# An antibody interface with a Ner DNA-binding protein

Target sequence: MSKTIKTHSSEPQDWHRQDVLAAVRKKGSNLAELGRQHGYTNSKTVYNVFNVNYPKMQKIIADYLGLAPEEIWPSRYPARIAA

Starting antibody Fv: VH: QVQLQESGPGLVKPSETLSLTCTVSGGFLFLPYLSWGWIRQPPGKGLEWIGSISGSGNTYYNPSLKSRVTISVDTSKNQFSLKMNSMTAADTAVYYCARGWSYPYKYGDTYYQLHFAYWGQGTLVTVSS VL: QSALTQPPSVSGAPGQRVAISCTGSSANIGAYNAVHWYQQLPRTAPKLLIYGNSYRRSGVPDRFSGSQSGTSASLVITGLQPEDEADYFCQSYDRSLGRYVFGTGTKVTVL

In silico complex, binder last:
């Protein structure tokens, strides 16, 4: 099949949590350690980024990976066509 | 913040091989959903995608150029490169490196959604005797 | 063959609304391949404005919006500003050509 079977909206999705965790680990850290470096001593606070809109933690993780936060969590950074 | 900078010769003789390098700072080459592309723009004309290398290392080429193009990576220098053989005057253009993003998406193949959020400033390559 | 065609130019006074069409085919926009929009100032690299048909890149003013219907797409600029004077390109994937294609480009002039 050479044709993409897609009849629905091309709406961007957030990265899978596992992709975020693996990317941070591949770059030599982990979320708990990254959080500690930024003053978050409770690792559960850091992992809450996967459950709620958490702009500060989103930016910390994105900066570490060299990405914009919207490239990881596009659903949390609305890009509306019509206001 | 990721930044890209092209380097290489500005003048190439006909039939010679073009070699360009893109140096990436503030980011990593191999991350999910990313791609690294070469795009050119002939003077007074539109943009033409040459090819890309994905965050997993797969290469994709414009079919009209595929026979003479190679894209490669040097992870130790955080660089990716373009090699284009058999240059002609028609290949005179500004050459851009760019970081592409092919966002995850619920219903299908992310390949078709590739777009380029970060670009180098471009380098003019003139093919002339 | 299958290209993304745009009007060569559009113009408007400051504060006005301008729209830029991107006309494609069943091989690209009509195959549900997303449309992305770039601004290019003279002698500079393109700047991504809109991705995924309608999603504004972070930092792009909300006066820029994009839409897609059928085989065509549109970029709309409301409240036109002098700094919006630039070339604008759409982009999508073309399944017949097997490559990413960019539109023919539109020069926006602010009067």
């Amino acid at each position: 099949m050479s044709k993409t079977i897609k009849t629905h909206s091309s709406e961007p999705q957030d990265w899978h949590r596992q992709d975020v965790l693996a990317a941070v680990r591949k770059k030599g850290s982990n979320l708990a350690e990254l959080g500690r470096q930024h003053g978050y001593t409770n690792s559960k606070t850091v992992y809450n980024v996967f459950n709620v809109n958490y702009p500060k933690m989103q930016k910390i993780i994105a900066d570490y990976l060299g990405l914009a936060p919207e490239e990881i969590w596009p659903s949390r950074y609305p890009a509306r066509i019509a206001a | 913040q990721v930044q890209l900078q092209e380097s290489g010769p500005g003048l190439v003789k006909p039939s010679e091989t073009l070699s360009l390098t893109c140096t990436v700072s503030g980011g990593f080459l191999f991350l999910p959903y990313l791609s690294w592309g070469w795009i050119r723009q002939p003077p007074g004309k539109g943009l033409e995608w040459i090819g890309s290398i994905s965050g997993s290392g797969n290469t994709y080429y414009n079919p009209s150029l595929k026979s003479r193009v190679t894209i490669s990576v040097d992870t130790s220098k955080n660089q990716f490169s373009l090699k284009m053989n058999s240059m002609t005057a028609a290949d005179t253009a500004v050459y851009y490196c760019a970081r592409g993003w092919s966002y995850p998406y619920k219903y299908g193949d992310t390949y078709y959604q590739l777009h380029f959020a970060y670009w180098g400033q471009g380098t003019l390559v003139t093919v002339s005797s | 063959q299958s290209a993304l065609t745009q009007p060569p130019s559009v113009s408007g006074a400051p504060g006005q609304r301008v729209a830029i069409s991107c006309t494609g085919s069943s091989a690209n926009i009509g195959a549900y391949n997303a449309v992305h929009w770039y601004q290019q100032l003279p002698r500079t690299a393109p700047k991504l404005l809109i991705y995924g048909n309608s999603y504004r890149r972070s930092g792009v003013p909300d006066r820029f919006s994009g839409s897609q219907s059928g085989t065509s797409a549109s970029l709309v600029i409301t409240g036109l500003q002098p700094e919006d004077e630039a070339d604008y390109f759409c982009q999508s994937y073309d399944r017949s050509l097997g490559r990413y294609v960019f539109g023919t480009g539109t020069k926006v002039t602010v009067l």

The target was a Ner winged helix-turn-helix DNA-binding domain-containing protein from Gammaproteobacteria. All structures and binding outcomes described here were computed, and none came from experiment. Residues are numbered sequentially along each chain, without a standard antibody scheme.

## The site

The modelled site joined the target's N-terminal loop, around S9 to W15, with its helical residues D19 and K27 and a later stretch from L65 to R80. In CDR-H1, heavy F28, L31 and L34 covered the patch formed by target K27, L65 and L67, while heavy P32 and Y33 lay against target W15. CDR-H3 reached target E71 and P74 and ran along the N-terminal loop. CDR-L2 met target P12, E70, A79 and R80.

Each round made one or more replacements in the current lead, the best design up to that point, and was compared with it.

## CDR-L3 and CDR-H1

In round 1, light R95E left computed binding about the same. The arginine, in CDR-L3, had no stable partner, whereas the glutamate formed a salt bridge with target K6. Meanwhile, light R56 lost its packing against target R80. A peripheral ion pair may barely repay the cost of displacing water, and the replacement was not kept.

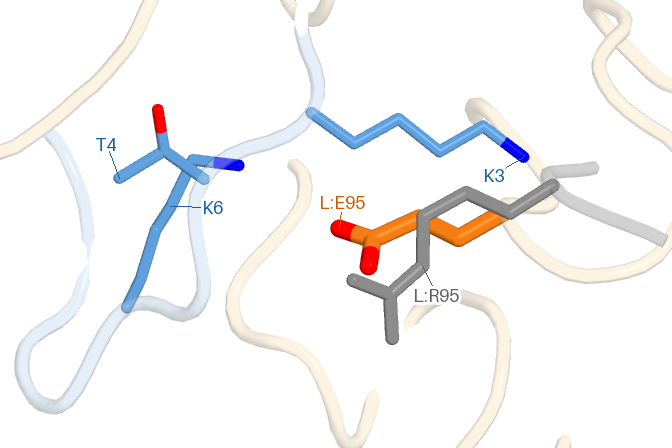
Light R95E is shown near target K3, T4 and K6, with the old side chain gray, the new one orange and the target residues blue. In every panel, a dashed line is a polar contact in that particular model; a bond that most other predictions lack is treated as absent in the text.

Round 2 introduced heavy Y33L, which was predicted to bind worse. The tyrosine had rested against target W15 and D19 and hydrogen-bonded to the latter. Leucine has neither an aromatic face nor a hydroxyl, which could explain the loss, although the variant could not be placed reliably on the target.

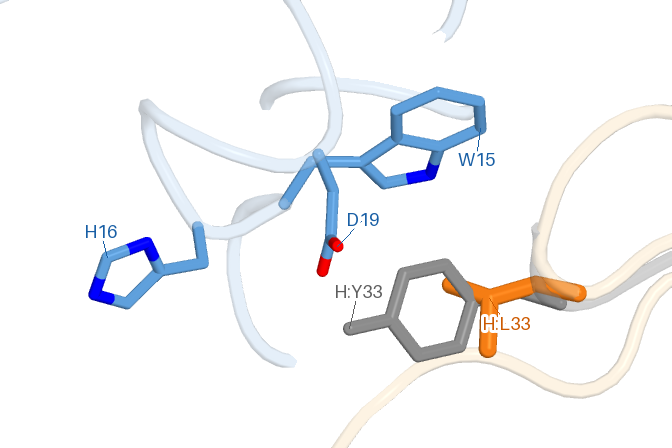
Heavy Y33L is shown with target W15, H16 and D19.

Round 3 combined heavy Y33M + heavy D109N + light A34Q and gave a large predicted loss. Heavy D109 had made no lasting contact, and light A34 had only grazed target S10. Methionine, like leucine, could not supply the ring or hydroxyl of heavy Y33, making that replacement a plausible cause. However, no trustworthy complex emerged, and the three effects could not be separated. The starting design remained the current lead.

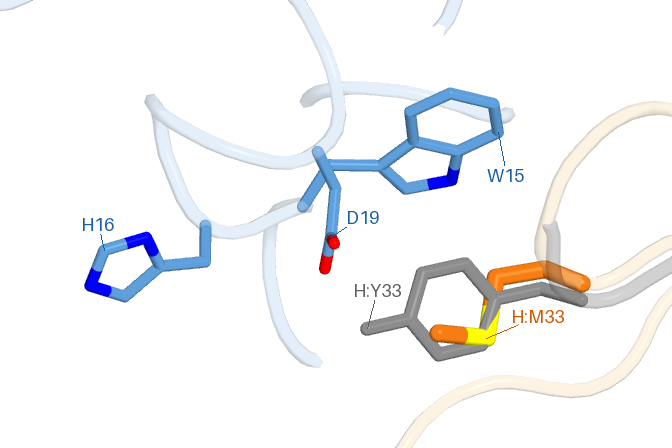
Heavy Y33M is shown with target W15, H16 and D19.

## CDR-H3 and the region around CDR-L2

With heavy Y107G, in round 4, computed binding went up. The tyrosine had leaned on target H8, and the glycine held no consistent contact. Elsewhere, light Y55 gained packing and a hydrogen bond with target E11, while light R56 stopped packing against target R80. Removing a bulky side chain and freeing the backbone may have let the antibody settle more favorably against the target's loop. This variant became the current lead.

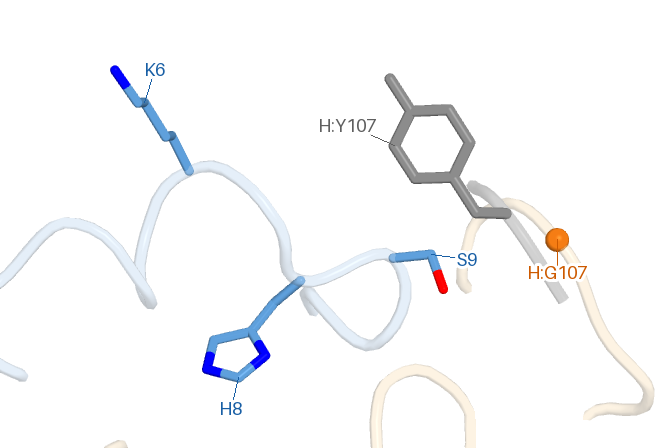
Heavy Y107G is shown beside target K6, H8 and S9.

Round 5 added light R56D and produced a predicted gain. The arginine had only brushed target A79, R80, I81 and A83, whereas the aspartate packed against target R80 and formed a salt bridge with it. Light R57 also gained a salt bridge to target E70 and contact with E71, and light Y55 came against target A79. In exchange, heavy Y33 lost its packing with target D19, and heavy W101 its hydrogen bond to the backbone of target E71. Placing an opposite charge beside target R80 probably helped, and the replacement was carried forward with heavy Y107G.

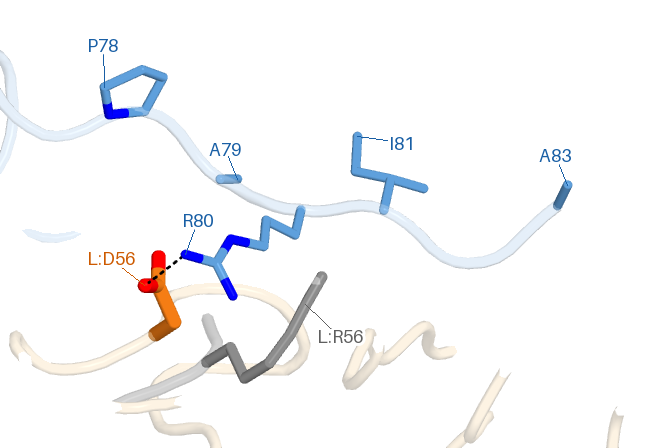
Light R56D is shown with target P78, A79, R80, I81 and A83.

In round 6, heavy Y33H + heavy P104K + light Y55R was predicted to bind far worse. Beforehand, heavy Y33 had touched target W15, heavy P104 had held target Q13 through packing and a backbone hydrogen bond, and light Y55 had covered target P12 and A79. The new complex was too uncertain to interpret, so this round alone could not identify the costly replacement.

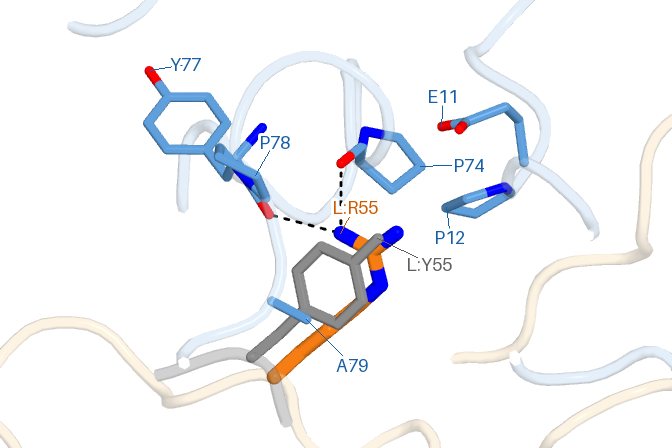
Light Y55R is shown with target E11, P12, P74 and Y77 to A79.

Light Y51V, a framework replacement, sent computed binding sharply down in round 7. The tyrosine had lain against target P12, but the shorter valine made no stable contact. The antibody shifted, separating heavy W101 from target P74 and breaking the hydrogen bonds from heavy F30 to target K27 and from heavy Y103 to target S10. This framework ring thus appeared to help position the whole Fv.

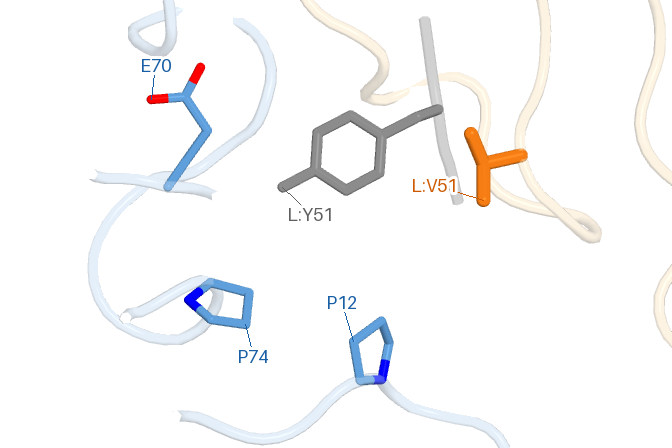
Light Y51V is shown near target P12, E70 and P74.

Round 8 made light Y55R alone, and the result was a predicted loss. The arginine preserved the tyrosine's packing with target P12 and A79, adding a salt bridge to target E11 and hydrogen bonds to the backbone of target P74 and Y77. These contacts did not explain the outcome. One possibility is that confining and partly burying a flexible, charged side chain cost more than its new bonds returned. The round 5 design stayed the current lead.

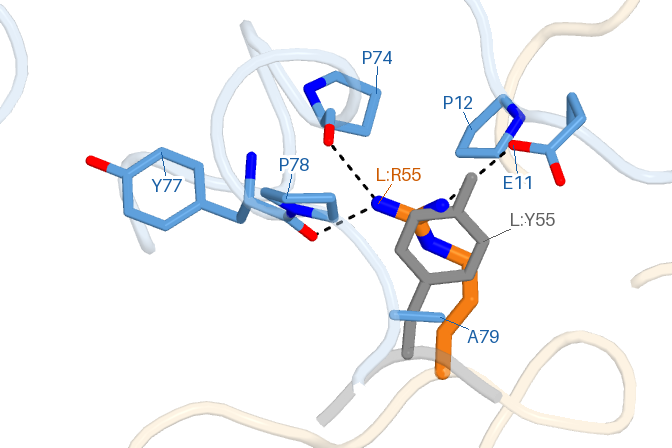
Light Y55R is shown among target E11, P12, P74 and Y77 to A79.

## The middle of CDR-H3 and the surrounding loops

Heavy Y103R brought a large predicted loss in round 9. The tyrosine had packed against target P12 and hydrogen-bonded to the backbone of target S10. The arginine touched target P12 and P74 but lacked that bond. As the antibody moved, heavy P32 and Y33 gained contact with target D19, while heavy L31 left target K27 and L65. Aromatic rings often pair well with proline, and arginine was probably a poor substitute beside target P12.

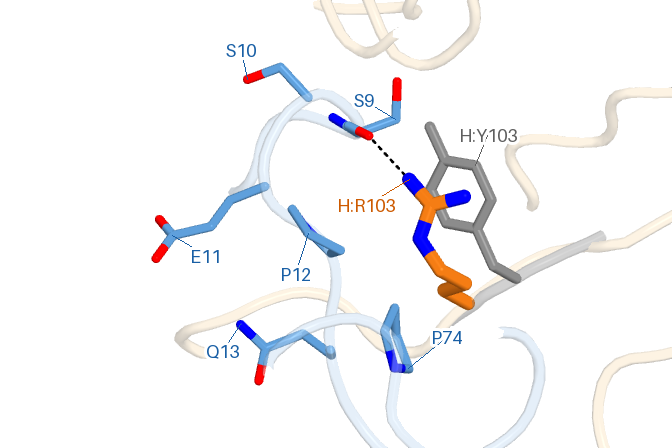
Heavy Y103R is shown with target S9 to Q13 and P74.

Round 10 tested heavy P104K, and computed binding fell steeply. The lysine retained the backbone hydrogen bond with target Q13 but lost the proline's packing there. Heavy W101 regained its bond to the backbone of target E71, yet heavy F30 and Y103 lost their hydrogen bonds and light Y51 left target P12. Proline restricts the backbone, so it may have held CDR-H3 in a shape that supported these other contacts. Neither this replacement nor the previous one was kept.

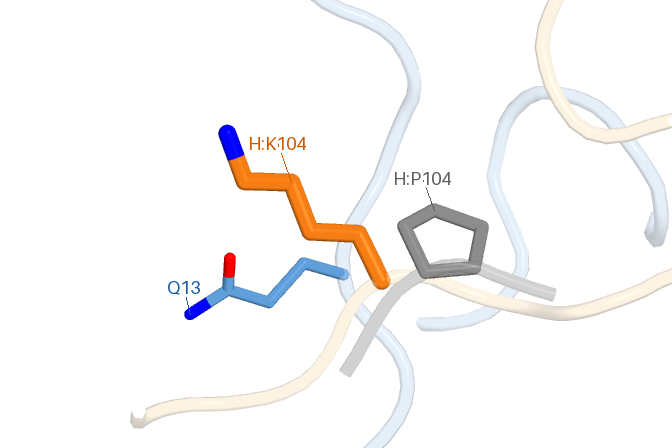
Heavy P104K is shown beside target Q13.

Round 11 combined heavy W101N + light Y32G + light D56R and was predicted to bind better. Heavy W101 had spread across target E70, E71 and P74, while the smaller asparagine hydrogen-bonded to target E71. Light Y32, in CDR-L1, had packed against target H8, and the glycine only skimmed target S10. Light position 56 returned to its original arginine, trading packing and a salt bridge with target R80 for a hydrogen bond to the backbone of target A79.

Heavy P32 gained contact with target D19 and A23, as did heavy Y33 with D19. Lost were the links from heavy F30 to target K27, light Y55 to target A79 and light R57 to target E70. Removing two large rings may have let CDR-H1 sit closer to the target's helix, but no single replacement could be credited. All three entered the current lead.

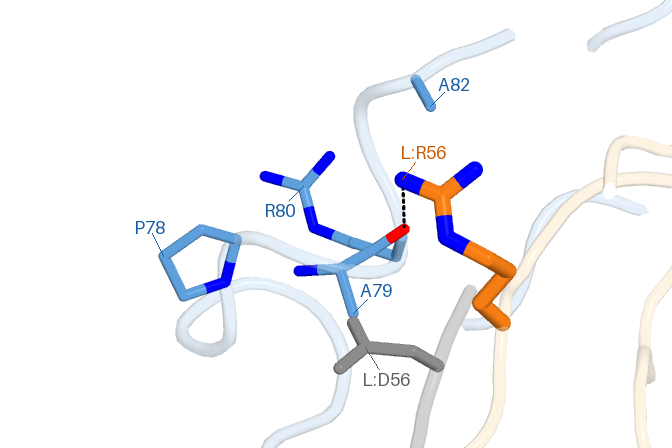
Light D56R is shown with target P78, A79, R80 and A82.

Round 12 repeated heavy Y103R in this new background, where it was again predicted to bind far worse. Both side chains touched target P12. Light Y55 lost its hydrogen bond to target E11, and light R56 moved its bond from the backbone of target A79 to that of R80. These modest changes hardly explained so large a loss, but the repetition suggested that the tyrosine itself mattered.

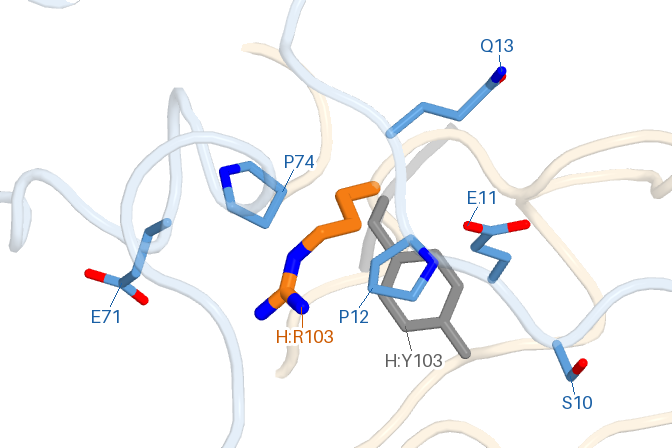
Heavy Y103R is shown with target S10 to Q13, E71 and P74.

Heavy P104K returned in round 13 and gave another large predicted loss. The backbone bond to target Q13 survived, but packing against target Q13, D14 and W15 disappeared. Heavy P32 also left target A23, and light Y55 and R56 lost their hydrogen bonds to target E11 and A79. In both backgrounds, the proline ring seemed to supply a fit that the backbone bond alone could not.

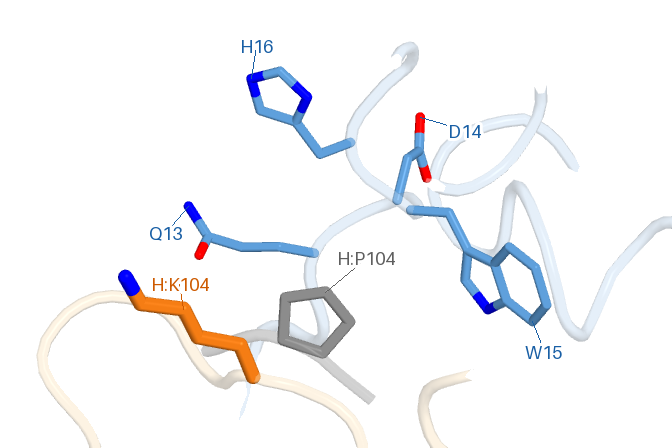
Heavy P104K is shown with target Q13, D14, W15 and H16.

In round 14, heavy S102L lowered computed binding. Neither serine nor leucine engaged the target consistently, and the only contact lost was between heavy P32 and target A23. The cause was unclear, though added bulk might have disturbed the shape of CDR-H3.

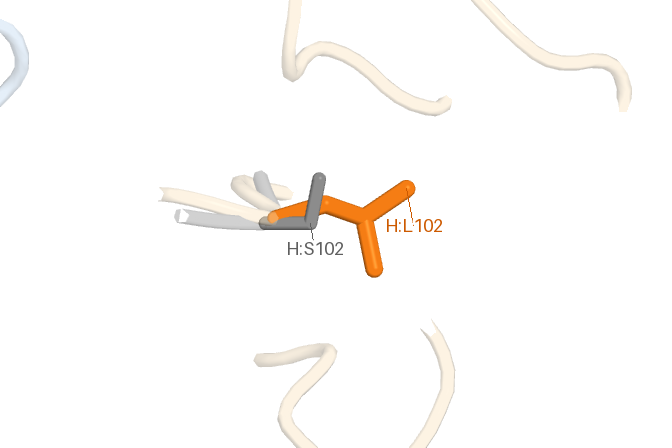
Heavy S102L is shown with no target residue near enough to be drawn.

Round 15 made heavy G27N + heavy F30N + light Y55R, and computed binding dropped greatly. Heavy N27 hydrogen-bonded to the backbone of target L65, where glycine had made no stable contact. Heavy F30 had lightly touched target K27, and the asparagine's backbone instead bonded to target K26. Light R55 replaced the tyrosine's hydrogen bond and packing at target E11 with a salt bridge, stayed against target P12 and P74, and bonded to the backbone of target P74 and Y77. The antibody shifted, with heavy F28 leaving target L65 and heavy L31 reaching target A23. Light Y55R probably contributed, given round 8, but the shares remained unresolved. The current lead was unchanged.

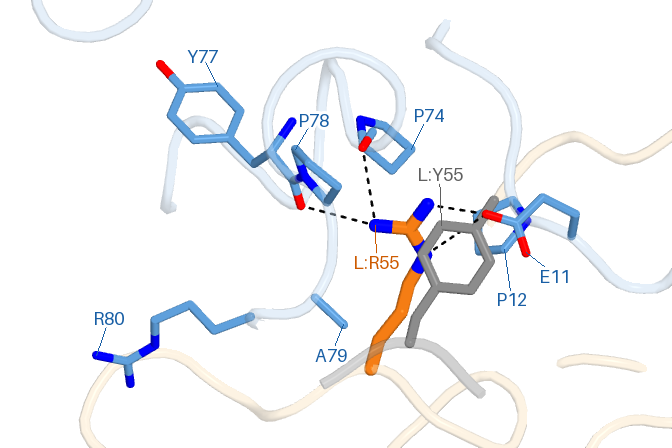
Light Y55R is shown with target E11, P12, P74 and Y77 to R80.

## The interface as a whole

The best design overall came from round 11: VH: QVQLQESGPGLVKPSETLSLTCTVSGGFLFLPYLSWGWIRQPPGKGLEWIGSISGSGNTYYNPSLKSRVTISVDTSKNQFSLKMNSMTAADTAVYYCARGNSYPYKGGDTYYQLHFAYWGQGTLVTVSS VL: QSALTQPPSVSGAPGQRVAISCTGSSANIGAGNAVHWYQQLPRTAPKLLIYGNSYRRSGVPDRFSGSQSGTSASLVITGLQPEDEADYFCQSYDRSLGRYVFGTGTKVTVL

It differed from the start by heavy W101N + heavy Y107G + light Y32G, since light position 56 had reverted. It was predicted to bind far better than the starting antibody, with moderate confidence in the modelled interface. In that model, heavy G107 formed a backbone hydrogen bond with target S9.

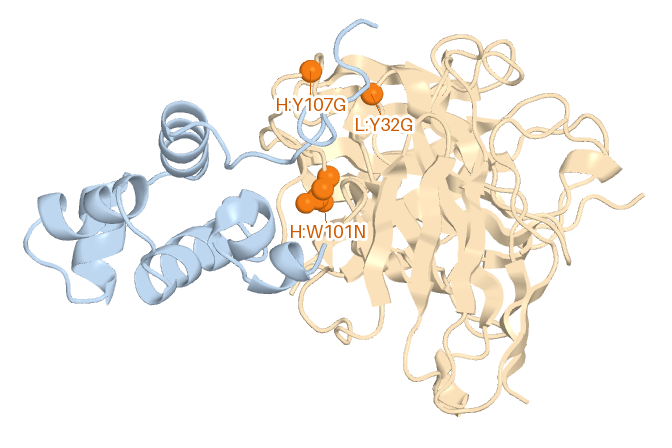
The whole final complex is shown with the target pale blue, the antibody pale orange and the side chains that differ from the start as orange spheres.

The predictions favored a binder that met the target's N-terminal loop and adjoining helix with rings: tyrosines at heavy 103, light 51 and light 55 around target P12, proline at heavy 104 against target Q13 to W15, and tyrosine at heavy 33 against target W15 and D19. Hydrophobic heavy F28, L31 and L34 covered the patch around target L65 and L67, and heavy R99 paired with target E71, although these positions were never varied.

Near target H8, the predictions favored less bulk, most clearly glycine at heavy 107. Glycine at light 32 and, beside target E71, asparagine at heavy 101 were supported only as part of a combination. Aspartate at light 56, facing target R80, gave a predicted gain on its own, even though the best design carried arginine. The changes to avoid were long, positively charged side chains at heavy 103, heavy 104 or light 55, aliphatic substitutes for heavy Y33 or light Y51, and leucine at heavy 102. Extra salt bridges and hydrogen bonds did not by themselves ensure better computed binding.